Tuning a minibinder against a Sporosarcina protein

The target is a conserved phage C-terminal domain-containing protein from Sporosarcina, possibly just one domain of it.

Target sequence: MTAESPQEEVQIAPSTEGKMPLAITKEVKSIKKNLVENDLDVVSVIEYLNDIANKQFKASSKATARLVKGRFSEGYTVADCKKAIDTKAKNWLDDPHWQKYLRPSTLFNATNFENYLEESRAVTCQKAVHQSHSN

Starting binder: QLLRRVRRQIRDLEGFSDEDFAANIPILMHQNRGSPAAIRVLRRALRRNRRRAAARRAAGLPAPQ

The predicted pose of the binder on its target:
Amino acid sequence: MTAESPQEEVQIAPSTEGKMPLAITKEVKSIKKNLVENDLDVVSVIEYLNDIANKQFKASSKATARLVKGRFSEGYTVADCKKAIDTKAKNWLDDPHWQKYLRPSTLFNATNFENYLEESRAVTCQKAVHQSHSN
Amino acid sequence: QLLRRVRRQIRDLEGFSDEDFAANIPILMHQNRGSPAAIRVLRRALRRNRRRAAARRAAGLPAPQ
């Protein structure tokens, strides 16, 4: 079945994708998968944060995605983001004041993120934690 | 040079709500508490954020995402 004849009528802008027959839906899904590869990484990070902090942050938020992608462009990975989340959740999740800062605008802010990730790496060899929040 | 980190921290808050922006300022001030110049930058950024929020409300413009 090859029904795609009406493609010639698009004149000015393919803003509607120009091709909307059901027969090419599979190709559109494939193209969407390729275009969202970086967005899937953002989704992975934000879903992890939501699970850990019991929150409902939207990975589709432009500001949130920009921050997380900014960390990726600096060479950090999804695993690094999860380490930073884990580290600060240990300090902040049980604190009535600090738990609200388990959020993308704080965790993935440039220098904040670097500090939190460094905290996860420093003295990871068997130190019993003195439990106190640290900024 | 010494201020580039705090300016990047402020830039990273663009696009978040005015409330989210303001909530982050104390965190950034604590991280930069050894630098009076960085604290001054953060106070200025908070004032600018509040002015923009008030101007948007007066003009009927939508808040940032």

Every structure here, and every effect on binding, comes from computation rather than experiment.

Problem: The binder's Gln9, in its first helix, hydrogen-bonds to the target's Asn109 and Asn112 and lies against Thr111. What does Q9F do?

Solution: It is predicted to bind more weakly than the starting design, which remains the baseline. Phe9 touches only Asn109, and the hydrogen bonds are gone. An aromatic ring probably makes a poor partner for this polar patch.

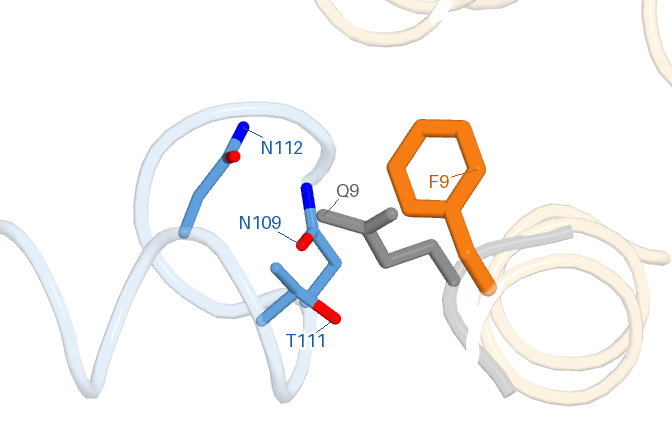
Q9F beside the target's Asn109, Thr111 and Asn112, with the old side chain gray, the new one orange and target residues blue. These views use one predicted model apiece and draw its polar contacts as dashes; the description keeps to bonds found in a majority of the models.

Problem: Gln31, in the binder's second helix, hydrogen-bonds to the target's Asn112. How does Q31K compare?

Solution: This variant scores below the baseline and is dropped. Lys31 reaches Asn112 without bonding to it, so the likely cost is a charge placed at the interface with no partner.

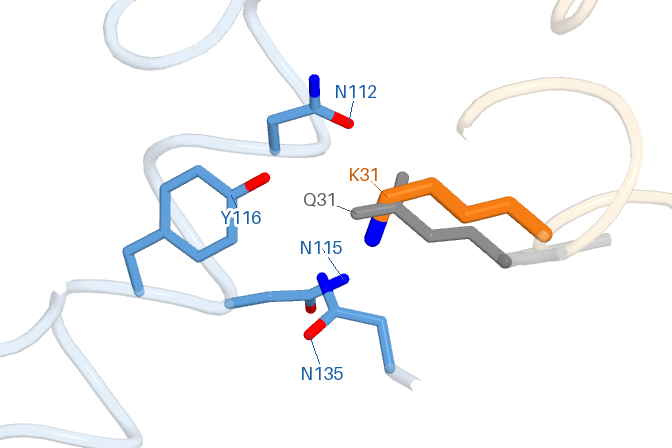
Q31K near the target's Asn112, Asn115, Tyr116 and Asn135.

Problem: The binder's Val6 makes no steady target contact, and Gln31 has its bond to Asn112. What happens with V6I+Q31H?

Solution: The pair is predicted to bind more tightly and becomes the baseline. Ile6 still has no steady contact, and His31 only grazes the target's Asn112 and Tyr116, though the binder's Gln9 adds a bond to Asn109. These contacts leave the gain largely unexplained, and neither mutation can take sole credit.

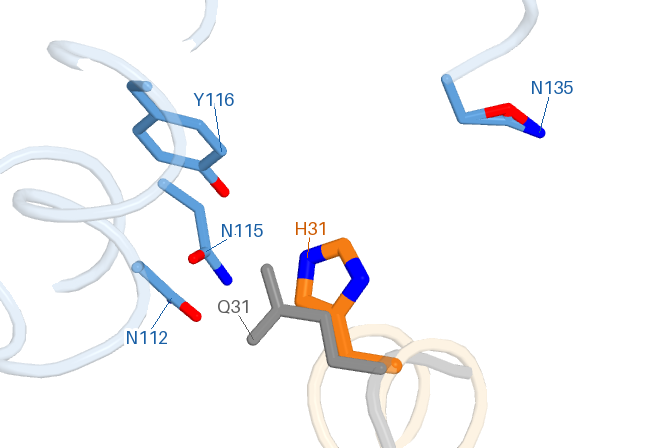
Q31H near the target's Asn112, Asn115, Tyr116 and Asn135.

Problem: Phe16, in a binder loop, rests on the target's Ala63, Thr64, Leu67 and Ser105. What is the effect of F16L?

Solution: The variant ranks far worse and is discarded. The model finds no convincing way to dock it. Leucine is hydrophobic too, but may lack the broad, flat face needed to cover this patch.

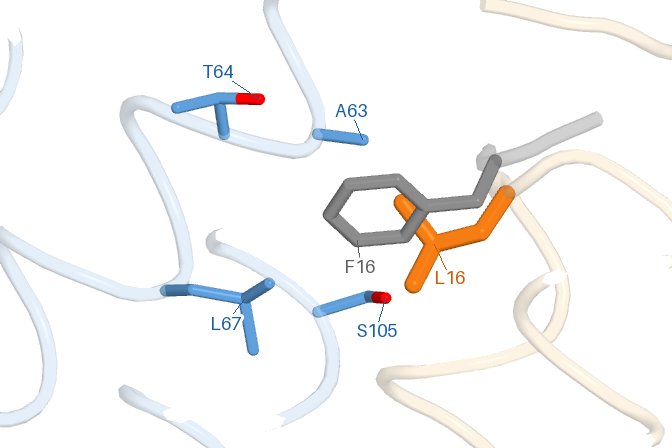
F16L with the target's Ala63, Thr64, Leu67 and Ser105.

Problem: The binder's Glu14 makes a backbone hydrogen bond with the target's Arg66. Does the charge reversal E14R matter?

Solution: Predicted binding is about the same, so Glu14 stays. Arg14 makes the same bond, which plausibly survives because it does not depend on the side chain.

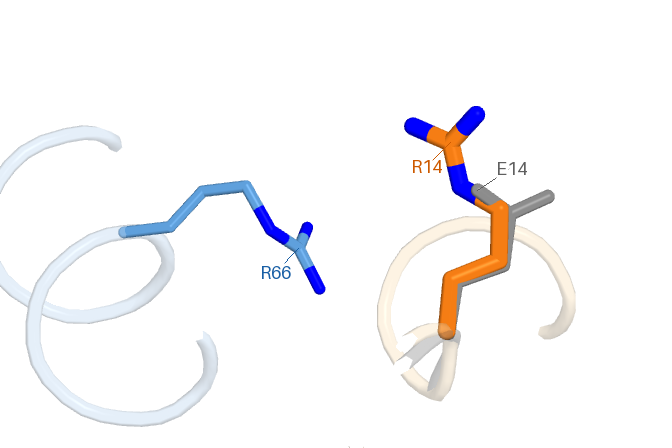
E14R next to the target's Arg66.

Problem: The binder's Ile27 sits against the target's aromatic Trp92, Trp98 and Tyr101. How does I27M fare?

Solution: It is expected to hurt, and the baseline stands. Met27 keeps Trp98 and Tyr101 but loses Trp92. A flexible chain may fit these rings less snugly than branched isoleucine does.

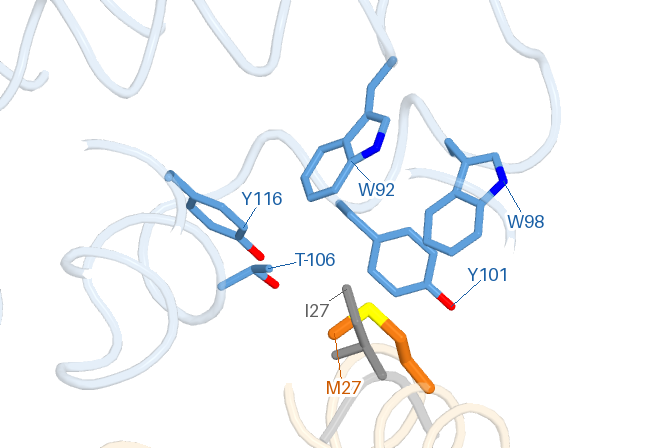
I27M among the target's Trp92, Trp98 and Tyr101.

Problem: The binder's Gln9 bonds to Asn109 and Asn112 and contacts Thr111 on the target. What about Q9H?

Solution: By the model, this variant is far less likely to bind, and it is set aside. No reliable complex emerges. Histidine can form hydrogen bonds, so polarity alone seems insufficient, and a rigid ring may be the wrong shape here.

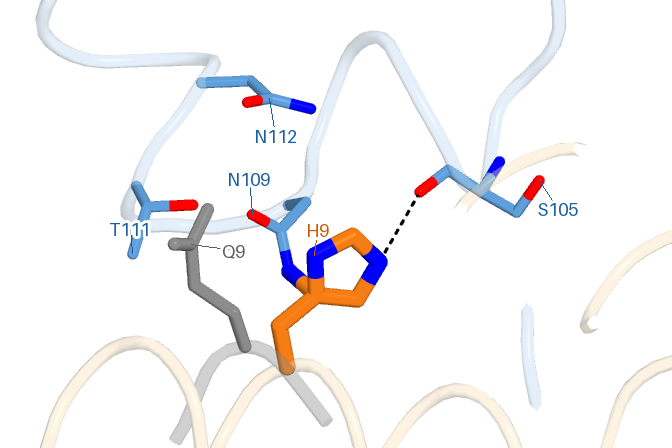
Q9H with the target's Ser105, Asn109, Thr111 and Asn112.

Problem: The binder's Asn24 hydrogen-bonds to the target's Ser105 and Thr106. What follows from N24L?

Solution: It scores far below the baseline and is not kept. The binder docks differently, with Leu24 against the target's Trp98 and Tyr101. Leucine is similar in size but cannot bond to hydroxyls, which suggests that Asn24's bonds help set the binder's position.

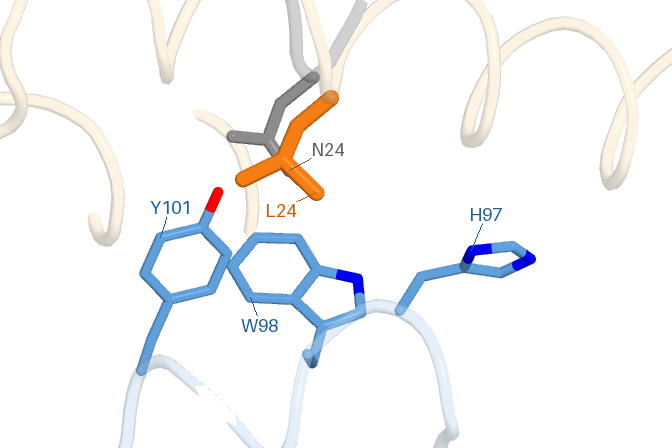
N24L in an overlay of the two binders, with the target's His97, Trp98 and Tyr101.

Problem: The binder's Asp12 forms a salt bridge with the target's Arg71 and also contacts Arg66, Leu67 and Ala110, while Gly15 brushes Ala63. What does D12R+G15P do?

Solution: Predicted binding is far weaker, with no dependable placement, and both mutations are dropped. Arg12 would bring positive charge toward the target's arginines, and proline could distort the end of the first helix. Either could be responsible.

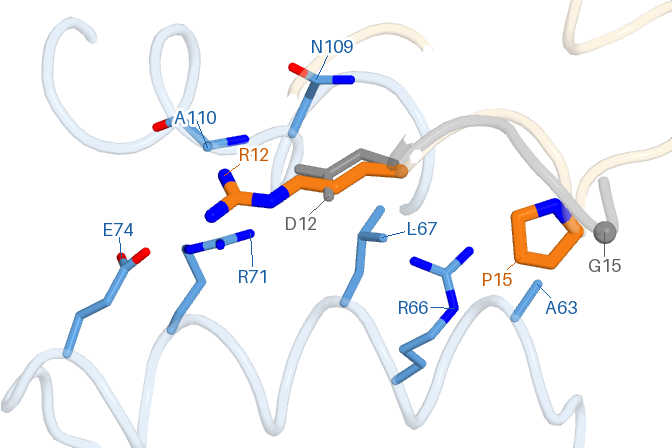
D12R+G15P overlaid on the baseline complex, with the target's Ala63, Arg66, Leu67 and Arg71.

Problem: The binder's Phe16 covers the target patch around Ala63 and Leu67. How does the larger ring of F16W do?

Solution: It ranks far worse, so Phe16 stays. The model cannot settle on a complex. Being aromatic is apparently not enough, and tryptophan may be too bulky for the space.

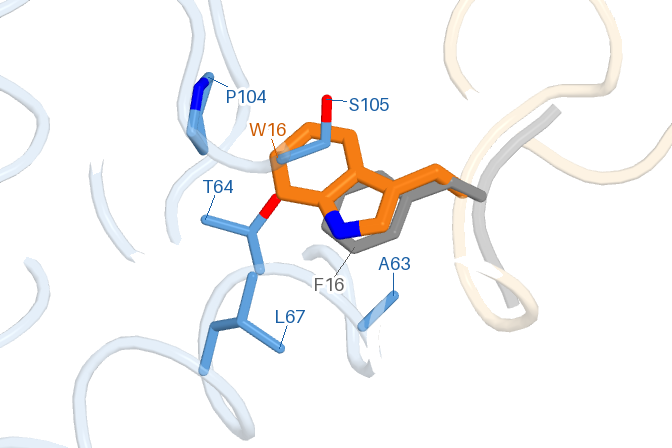
F16W overlaid on the baseline complex, with the target's Ala63, Thr64, Leu67, Pro104 and Ser105.

Problem: That same binder residue, Phe16, also touches the target's Thr64 and Ser105. What happens with F16E?

Solution: The mutation is expected to hurt badly and is rejected. Again there is no trustworthy docking. Glutamate would remove the ring and press a charge against Ala63 and Leu67, a probable mismatch.

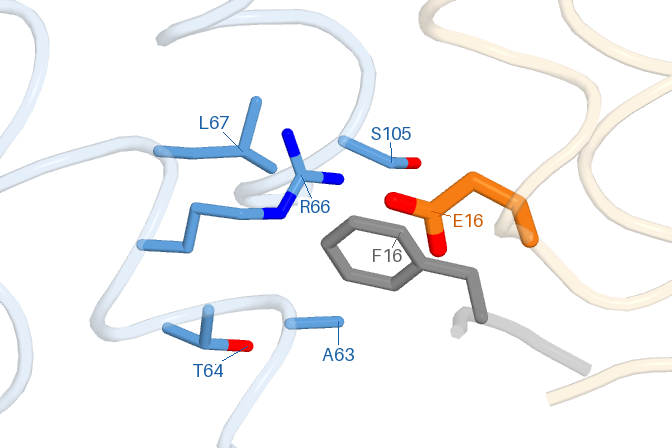
F16E with the target's Ala63, Thr64, Arg66, Leu67 and Ser105.

Problem: The binder's Arg5 leans on the target's Thr111, and Phe16 on the Leu67 patch. How does R5D+F16W compare?

Solution: The pair scores far below the baseline, yields no credible complex and is dropped. F16W did the same alone, so this says little about Asp5.

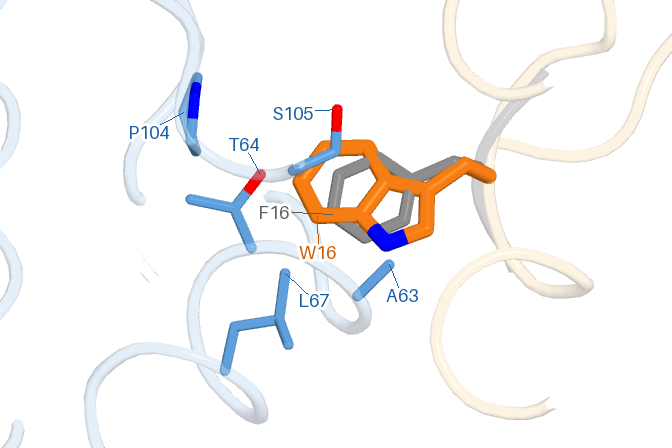
F16W in the R5D+F16W variant, with the target's Ala63, Thr64, Leu67, Pro104 and Ser105.

Problem: The binder's Gln9 spans the target's Asn109, Thr111 and Asn112. What does the shorter side chain of Q9T do?

Solution: It is predicted to bind more tightly and joins the baseline. Thr9 lies against Asn109 and hydrogen-bonds to both the backbone and side chain of Thr111. The binder's Arg5 and Leu28 also gain contacts with Thr111, although Asp12 loses its bridge to the target's Arg71. A small polar residue probably lets the binder sit closer here than glutamine or a ring allows.

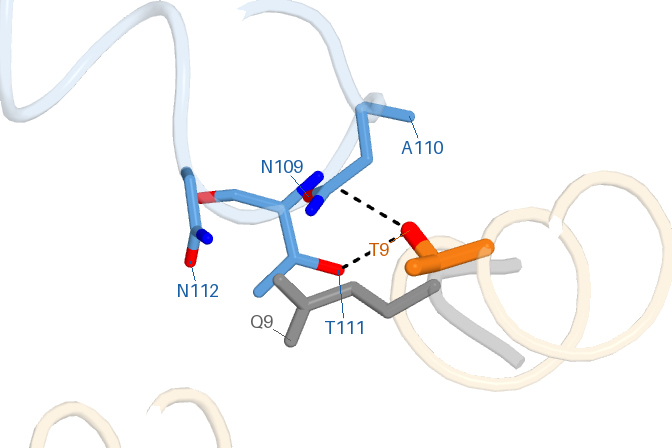
Q9T beside the target's Asn109, Ala110, Thr111 and Asn112.

Problem: In this baseline, the binder's Ile27 contacts the target's Trp98 and Tyr101. What is the effect of I27W?

Solution: The variant ranks far worse and goes no further. The binder shifts, Trp27 touches only Trp98, and the binder's Asn24 no longer rests on the target's Thr106. The large ring likely pushes the second helix out of place.

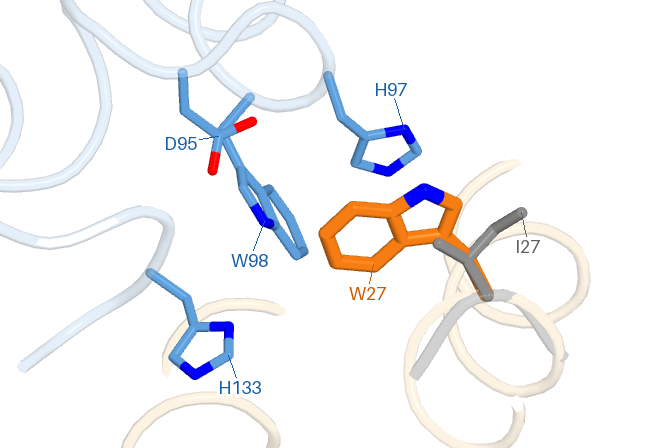
I27W in an overlay of the two binders, with the target's Asp95, His97, Trp98 and His133.

Problem: The binder's Leu13 lies against the target's Ser105, while Asp20 bonds to Ser105 and forms a salt bridge with Arg103. What about L13D+D20E?

Solution: Together they are predicted to bind far more weakly, and neither is kept. Asp13 hardly reaches Ser105, and Glu20 keeps the hydrogen bond but loses the salt bridge. Poorer packing, a misplaced charge or both could explain the drop.

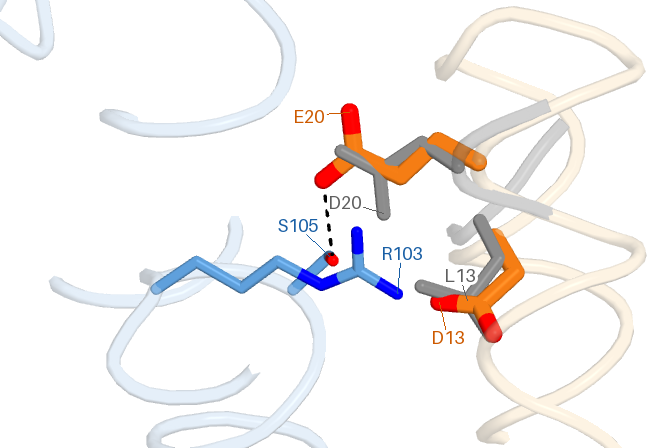
L13D+D20E with the target's Arg103 and Ser105.

Problem: The binder's Asn24 bonds to the target's Ser105 and Thr106, and Ile27 meets Trp98 and Tyr101. How does N24Q+I27F fare?

Solution: It scores far below the baseline, which stays unchanged. Gln24 keeps the bonds and Phe27 reaches additional target residues, Trp92 and Thr106, but the binder's His31 loses Tyr116. The added bulk may disturb the helix's seating, though the two mutations cannot be separated. More contacts need not mean a better fit.

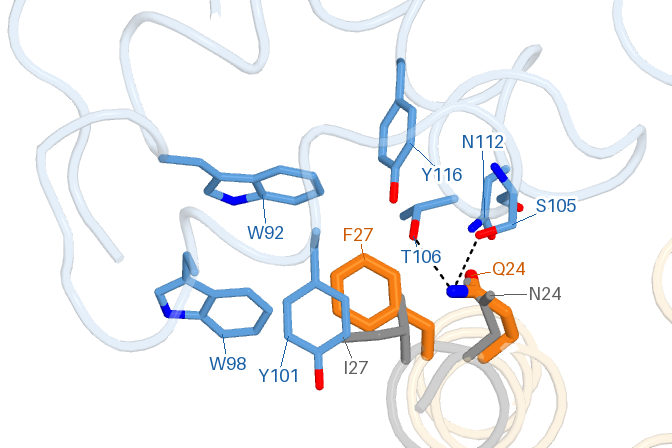
N24Q+I27F with the target's Trp92, Trp98, Tyr101, Ser105 and Thr106.

Problem: The binder's His31 now touches and hydrogen-bonds to the target's Tyr116. What does H31N change?

Solution: The ranking is essentially level, and His31 is retained. Asn31 bonds to the target's Asn112 instead, so one polar contact seems to substitute for another.

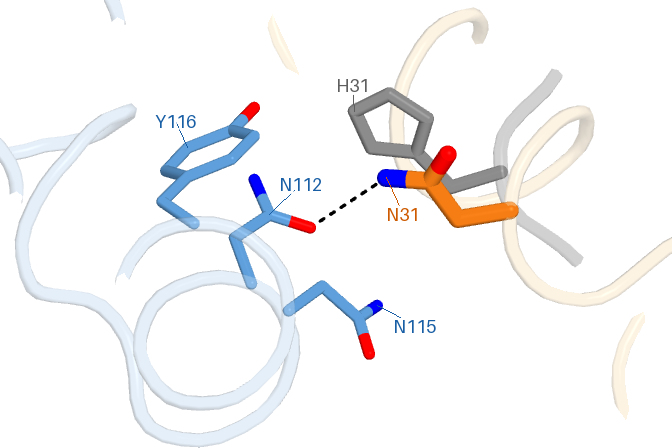
H31N near the target's Asn112, Asn115 and Tyr116.

Problem: The binder's Ala23 makes only glancing contact with the target's Tyr101 and Arg103. What happens with A23E?

Solution: It is expected to help and is carried into the baseline. Glu23 forms salt bridges with the target's Lys100 and Arg103 and lies along Tyr101. Its length and negative charge likely engage basic residues that alanine could not use.

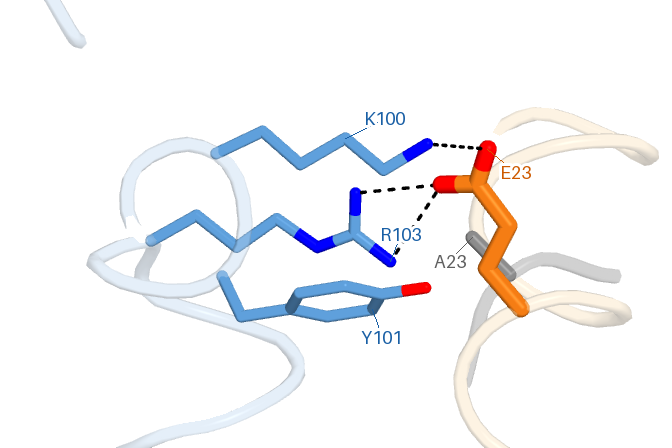
A23E with the target's Lys100, Tyr101 and Arg103.

Problem: The binder's Arg5 now forms a salt bridge with the target's Glu114 and touches Ala110 and Thr111. How does R5Q compare?

Solution: Predicted binding hardly changes, so Arg5 stays. Gln5 keeps the Ala110 contact and hydrogen-bonds to Glu114, suggesting that a neutral partner serves about as well as a charged one.

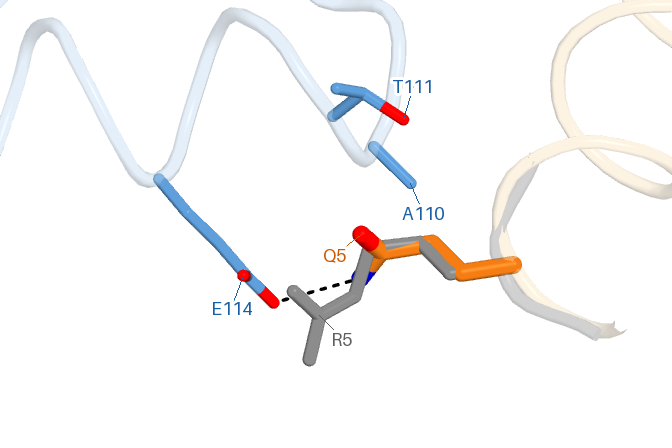
R5Q with the target's Ala110, Thr111 and Glu114.

The best design carries V6I+Q9T+A23E+Q31H. It ranks far better than the start, and its interface is predicted with confidence.

Final binder: QLLRRIRRTIRDLEGFSDEDFAENIPILMHHNRGSPAAIRVLRRALRRNRRRAAARRAAGLPAPQ

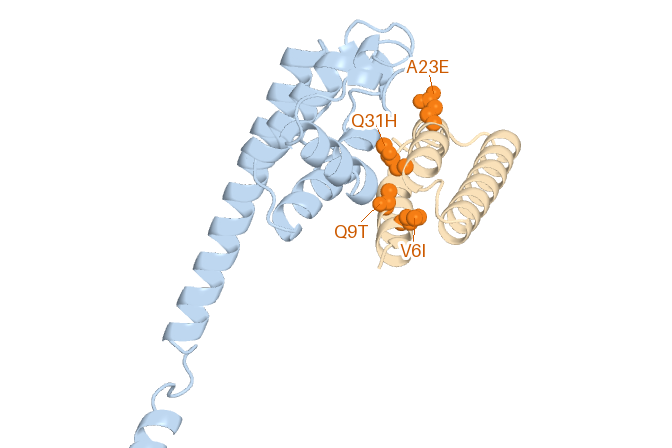
The final complex, with the target pale blue, the binder pale orange and the side chains changed from the start as orange spheres.

The predictions favor a binder with closely fitted hydrophobic residues: phenylalanine at position 16 over the target's Ala63 and Leu67, and isoleucine at 27 against Trp98 and Tyr101. They favor short polar residues at 9 and 24, with threonine bonding to the target's Thr111 and asparagine to Ser105 and Thr106. Acidic side chains suit the target's basic residues, with Glu23 meeting Lys100 and Arg103. Asp20 pairs with Arg103 and Asp12 with Arg66, although these two were changed only alongside other mutations.

Binder positions 5 and 14 look more forgiving, and 31 accepts histidine or asparagine. The modelled results argue against rings at 9, replacing Phe16, leucine at 24, methionine or tryptophan at 27, and lysine at 31.